# Side-chain changes in a minibinder for the afadin PDZ domain

The binder covers the groove between a strand and a helix of the mouse afadin PDZ domain, along with the glycine-rich loop at one end and part of a neighboring strand.

Target sequence: IITVTLKKQNGMGLSIVAAKGAGQDKLGIYVKSVVKGGAADVDGRLAAGDQLLSVDGRSLVGLSQERAAELMTRTSSVVTLEVAKQG

Starting minibinder, 84 residues: DNNESAKDRFSMMIIPAEEPDGLYALVYIKDGDRVYVLRLKVKKFDDELLQKFWNKGRSIIRSSKTIEEVLRKIREGVLEIINQ

In silico complex, binder last:
Amino acid sequence: IITVTLKKQNGMGLSIVAAKGAGQDKLGIYVKSVVKGGAADVDGRLAAGDQLLSVDGRSLVGLSQERAAELMTRTSSVVTLEVAKQG
Amino acid sequence: DNNESAKDRFSMMIIPAEEPDGLYALVYIKDGDRVYVLRLKVKKFDDELLQKFWNKGRSIIRSSKTIEEVLRKIREGVLEIINQ
């Protein structure tokens, strides 16, 4: 698990999906894509398939992708993510 | 620069959504304490479409003065991309 702090550039430059991992009861939020040229791409630590565990200390576990997107969009200009790397 | 806050007023996130009637791109836009959502029907949602939507949307939000302008221009601009 790593902690990634990003400064938004009109957003984080991420798209997400909700999915259940093997043996899990609850939805997890995963990076679907990292938009080229966006904040996450420039930072370089996030990749498609990584799980986003929390944003600014708020858990994303069990949320729909729509709920998670709203929460992540609502964040201010500096965003802290807890990430479980999948690779 | 000194006026970078105007260009940074809005932020955006784009996700796919599968609905019974088709596939959508959901465009989330932050303006202050509020979050707005556009639902735009698409035939596919891949990295190419996401990149095009992001590039167009970012240009719009960096050049617009009001949320009303943003929502209108994104809806219009995305429809042009879908129809290409």

Nothing here is measured in a lab: structures and outcomes alike are computed predictions. Each candidate is built on the best design so far and compared with it, and its changes carry forward only if it comes out ahead.

## 1. S11T/F45W

Binder S11, on strand 1, hydrogen-bonds to target K8 and rests against N10, while the binder's loop residue F45 touches target K32. Predicted affinity is about the same. T11 touches both partners without the hydrogen bond, and W45 only grazes the target, so neither original interaction seems essential.

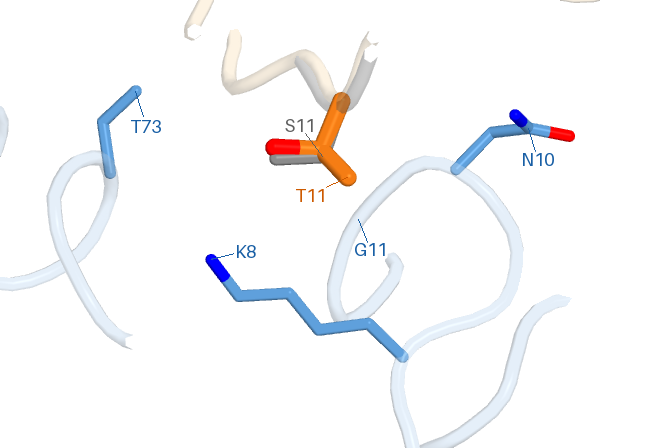
S11T near target K8, N10, G11 and T73, with the old side chain gray, the new one orange and target residues blue. Only one of the repeated predictions is pictured each time, with dashes for its possible hydrogen bonds; only those that persist from model to model count as bonds in the text.

## 2. M12A

Binder M12, on strand 1, makes a backbone-to-backbone hydrogen bond with target N10. Computed binding goes down. Alanine keeps that bond, but binder K7 and F10 lose theirs to N10 as other contacts shift. Methionine may help position this stretch of backbone.

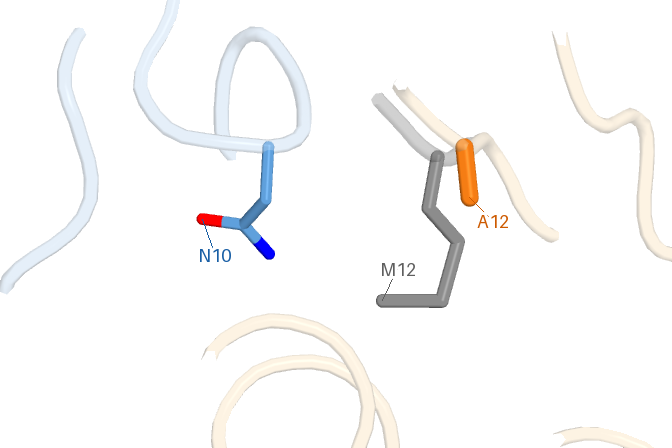
M12A beside target N10.

## 3. K30Y/Q51I

On strand 2, binder K30 lies against target T73, R74 and T75. On helix 2, binder Q51 touches target K36 and hydrogen-bonds to its backbone. This candidate is a far poorer predicted binder. It has no reliable placement on the target, which could reflect tyrosine's bulk, isoleucine's lack of a polar group, or both.

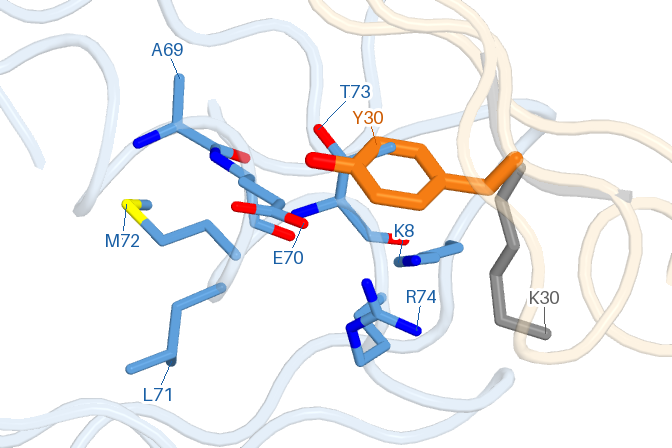
K30Y, overlaid on the earlier pose, near target E70, T73 and R74.

## 4. D33M/Q51I

The binder's loop residue D33 has a backbone hydrogen bond to target R74, and binder Q51 bonds to the backbone of target K36. The predicted effect is strongly negative, and the pose is again uncertain. Suspicion falls on the shared Q51I, though it is not tested alone.

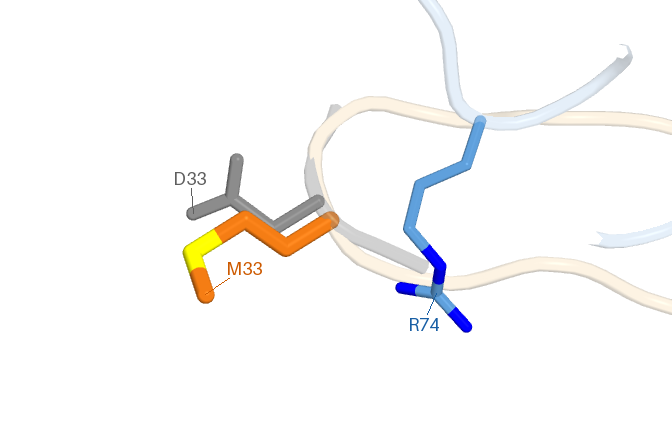
D33M, overlaid on the earlier pose, near target R74.

## 5. D33Y

Here binder D33, with its backbone bond to target R74, changes by itself. The prediction is essentially level. Y33 keeps the bond, which presumably depends little on the side chain. That tolerance adds to the case against Q51I in candidate 4.

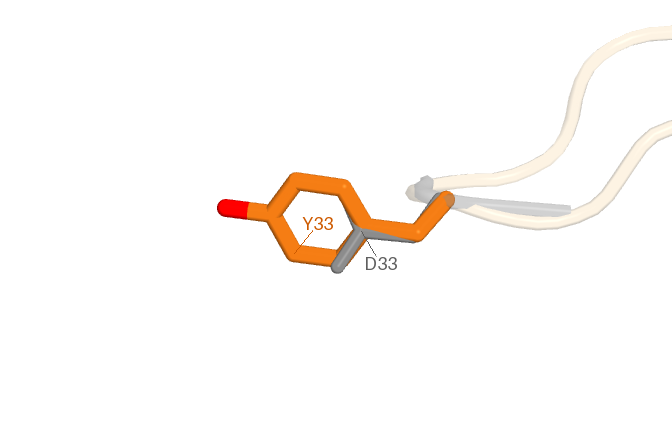
D33Y, with no target residue close enough to draw.

## 6. M13S

Binder M13 reaches from strand 1 into the groove, against target I16, A69 and M72. Predicted affinity is much lower, and no dependable pose emerges. Serine is probably too short and polar to fill this hydrophobic site.

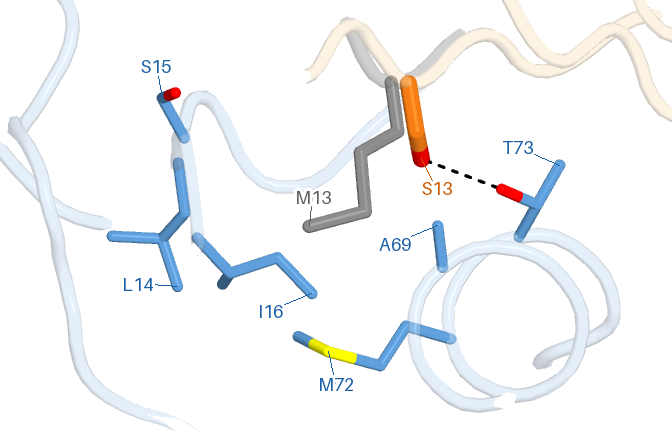
M13S among target L14, I16, A69 and M72.

## 7. S11R

Arginine replaces binder S11, the small residue against target K8 and N10. This candidate comes out far behind in the prediction. Its contacts cannot be assigned reliably, but a long cationic side chain could crowd the target loop and repel K8.

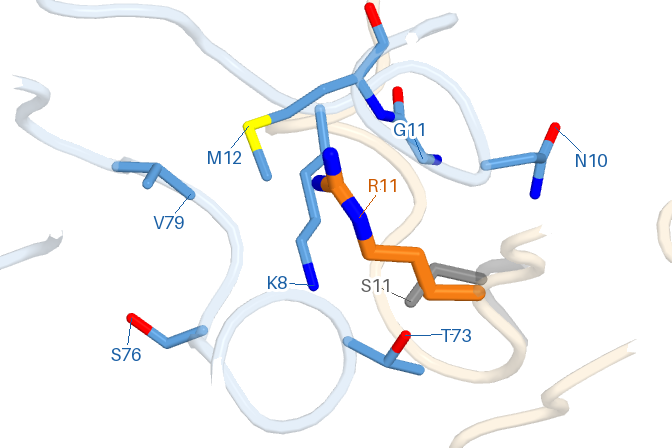
S11R, overlaid on the earlier pose, near target K8, N10, T73 and S76.

## 8. S11L

The same serine, hydrogen-bonded to target K8, now becomes leucine. Computed binding drops sharply, leaving the pose unresolved. Since leucine is uncharged and threonine is tolerated in candidate 1, limited room is the simplest explanation for the whole set.

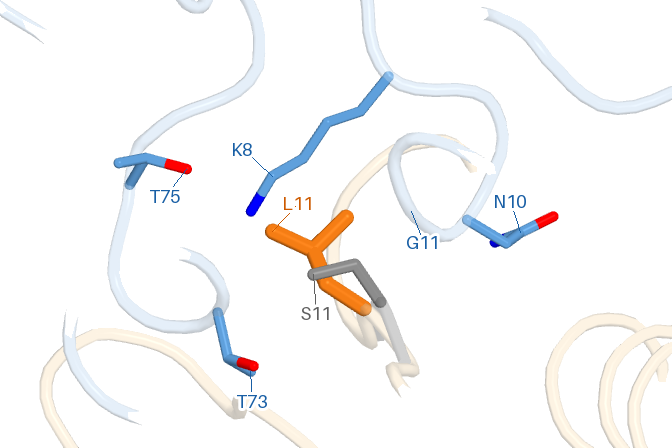
S11L, overlaid on the earlier pose, near target K8, N10, T73 and T75.

## 9. P16E

Binder P16, on strand 1, leans on target K32 and makes a backbone hydrogen bond to target Q65. The candidate is a better predicted binder and becomes the best design so far. E16 keeps both contacts and adds a salt bridge to K32. That charge pairing likely outweighs the loss of binder F45's contact with K32 and binder Y28's bond to the backbone of target E66.

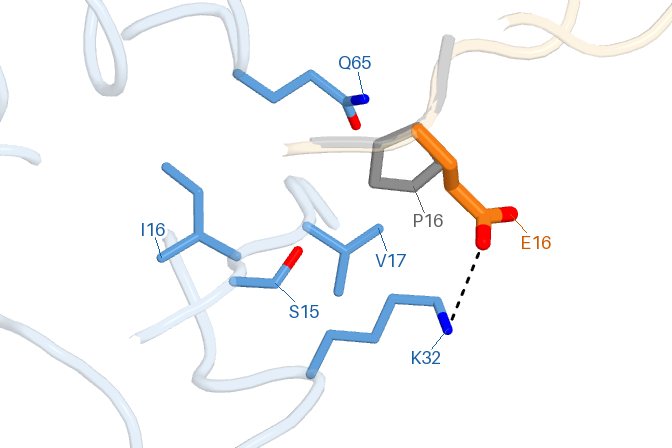
P16E near target S15, V17, K32 and Q65.

## 10. M13L/I61L

With P16E in place, binder M13 touches target L14, I16, A69 and M72, while binder I61, on helix 2, touches target N10. Computed binding hardly moves. L13 reaches only L14 and A69, and L61 stays against N10. A shorter hydrophobic residue apparently suffices in the groove, at least in this pairing.

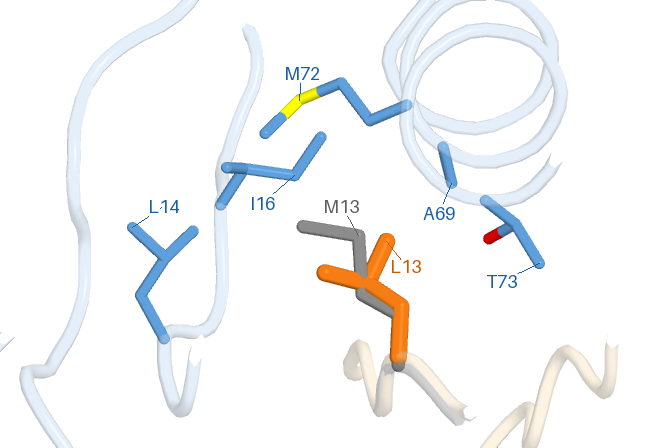
M13L among target L14, I16, A69 and M72.

## 11. V35N

The binder's V35, on strand 3, sits against E70, T73 and R74 of the target helix. The predicted effect is negative. N35 retains only R74, suggesting that a branched, nonpolar side chain fits this helix face better than an amide.

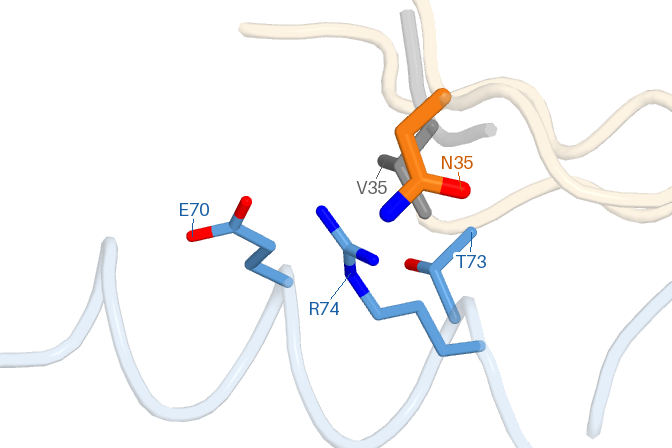
Binder V35N facing target E70, T73 and R74.

## 12. K30S/L50Q

Binder K30 contacts target T73 and R74, and binder L50, on helix 2, covers target S15 and V35. Predicted affinity is lower. S30 reaches only T73. Q50 keeps target V35 and hydrogen-bonds to target S33, which loses its bond to binder D47. Reduced packing at either position could be responsible.

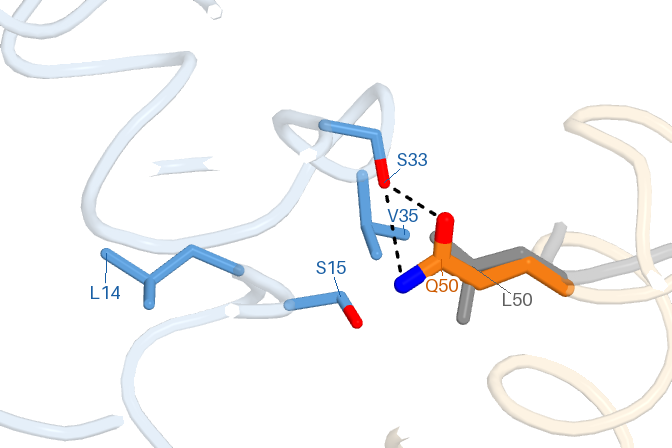
L50Q near target L14, S15, S33 and V35.

## 13. L50S/R62N

Both changes are on binder helix 2, where L50 covers target S15 and V35, and R62 touches and hydrogen-bonds to target N10. The pair comes out behind in the prediction. S50 bonds to target S15 and S33, and N62 still bonds to N10, but both lose their packing. Binder strand 1 also gains backbone bonds to target I16 while losing bonds to the target loop. The new polar contacts seem not to repay these losses.

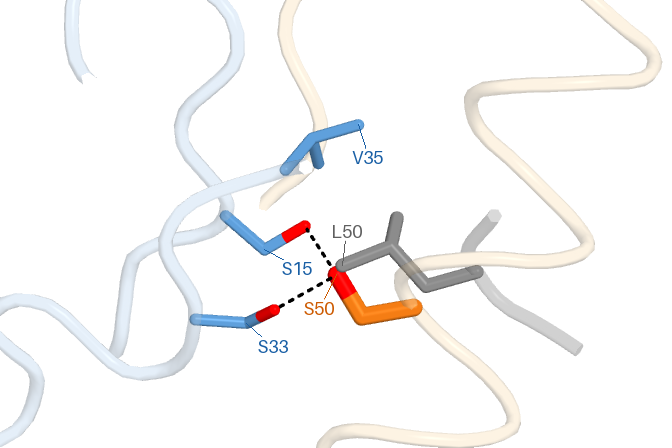
L50S near target S15, S33 and V35.

## 14. D8N/I61L

Binder D8, on helix 1, only brushes target N10, while binder I61 rests against it. Computed binding goes up, and both changes join P16E in the best design so far. The new residues make much the same contacts, and binder R58 loses a hydrogen bond to N10, so the contacts do not explain the gain. Neither change is tested alone.

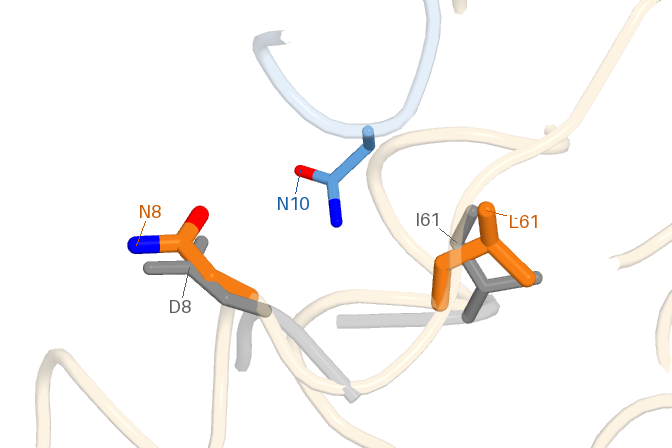
I61L and D8N around target N10.

## 15. I15A/L61K

Binder I15, on strand 1, lies against Q65, E66 and A69 of the target helix, and binder L61 against target N10. The result is a much poorer predicted binder with no trustworthy pose. Alanine may leave a gap at the helix, lysine may bring charge into a snug site, or both may contribute.

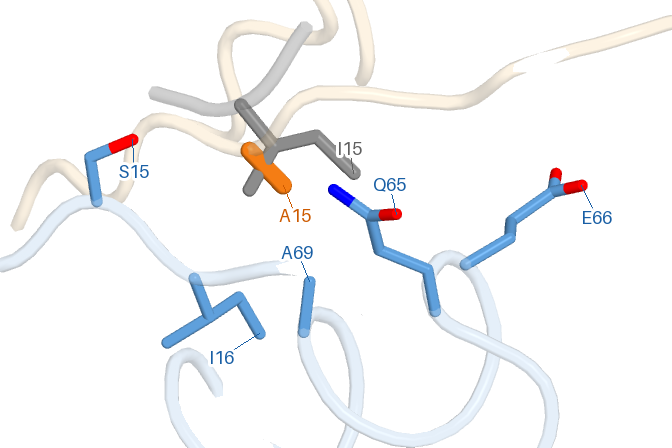
I15A near target I16, Q65, E66 and A69.

## 16. L61D

Binder L61, against target N10, now changes alone. Predicted affinity falls steeply. D61 makes no consistent target contact, and N10 loses its contacts with binder K7, F10 and S11, though it gains one with binder W54. A hydrophobic residue at 61 probably supports the binder's structure around N10.

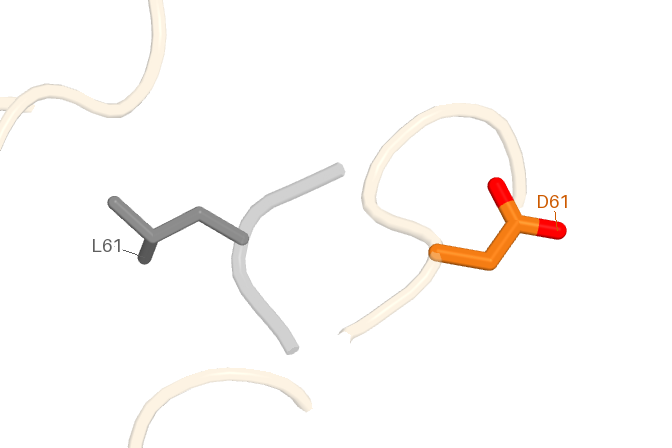
L61D, with the old binder overlaid on the new pose and no target residue close enough to draw.

## 17. I15Q/W54H

Binder I15 meets target Q65, E66 and A69, while binder W54, on helix 2, lies over target G11, G13 and V35. The predicted effect is large and negative, and the binder cannot be placed with confidence. Glycines leave backbone exposed for a broad ring to cover, so histidine may be too small, but a polar residue at 15 could equally be the cause.

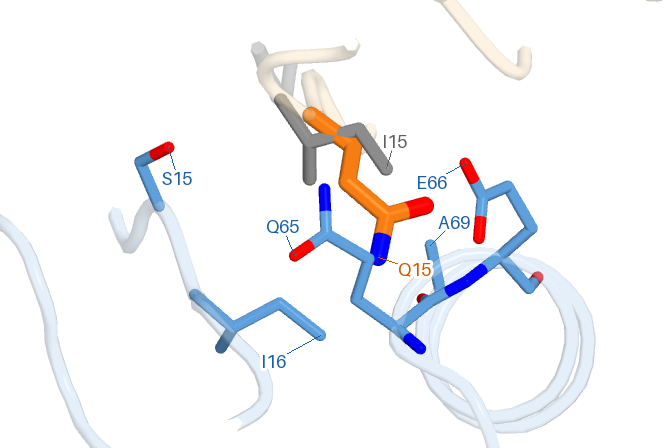
I15Q, overlaid on the earlier pose, near target Q65, E66 and A69.

## 18. V78F/E80K

Binder V78 and E80 are on helix 3, and neither has a persistent contact with the target. The candidate comes out ahead in the prediction, and both changes are kept. F78 and K80 make no persistent contact either, so the effect is presumably indirect and cannot be assigned to one of them. Elsewhere, binder F45 regains target K32, binder L50 loses target S15, and binder E19 is no longer close to the like-charged target E66.

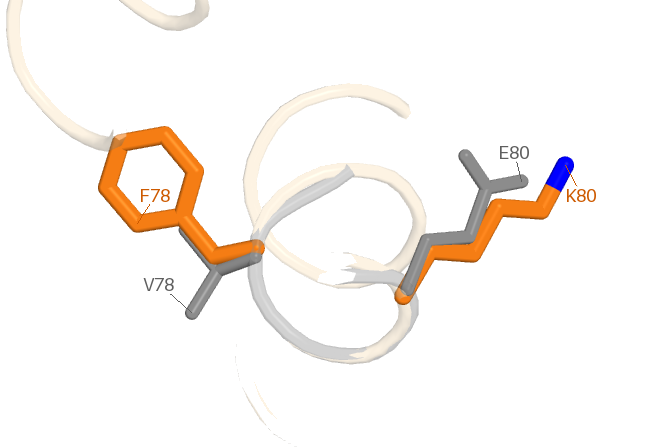
V78F and E80K, with no target residue close enough to draw.

## The best design and what the target wants

Candidate 18, carrying D8N/P16E/I61L/V78F/E80K, is the best overall. It is a far better predicted binder than the start, with a confidently modelled interface.

Final sequence: DNNESAKNRFSMMIIEAEEPDGLYALVYIKDGDRVYVLRLKVKKFDDELLQKFWNKGRSILRSSKTIEEVLRKIREGFLKIINQ

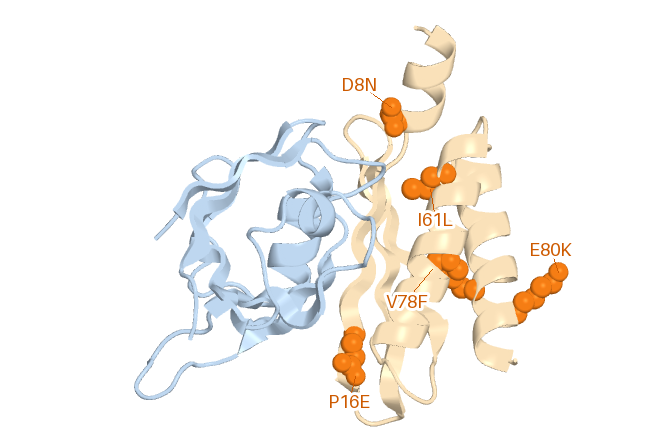
The final complex, with the target pale blue, the binder pale orange and side chains that differ from the start as orange spheres.

Along binder strand 1, the predictions favor a small residue at 11, methionine over alanine at 12, a hydrophobic residue at 13 to fill the groove, and glutamate at 16 to pair with target K32. They also favor valine at binder position 35 against the target helix, and leucine or isoleucine at 61 beside target N10, where many contacts converge.

On evidence from paired changes only, they favor keeping binder I15, L50 and W54 for nonpolar packing, K30 for its reach, and Q51 and R62 for hydrogen bonding and packing. Binder N8, F78 and K80 accompany predicted gains without a clear structural reason. The changes to avoid are bulk at 11, a small polar residue at 13, negative charge at 61, and, more generally, trading packed nonpolar side chains for polar ones.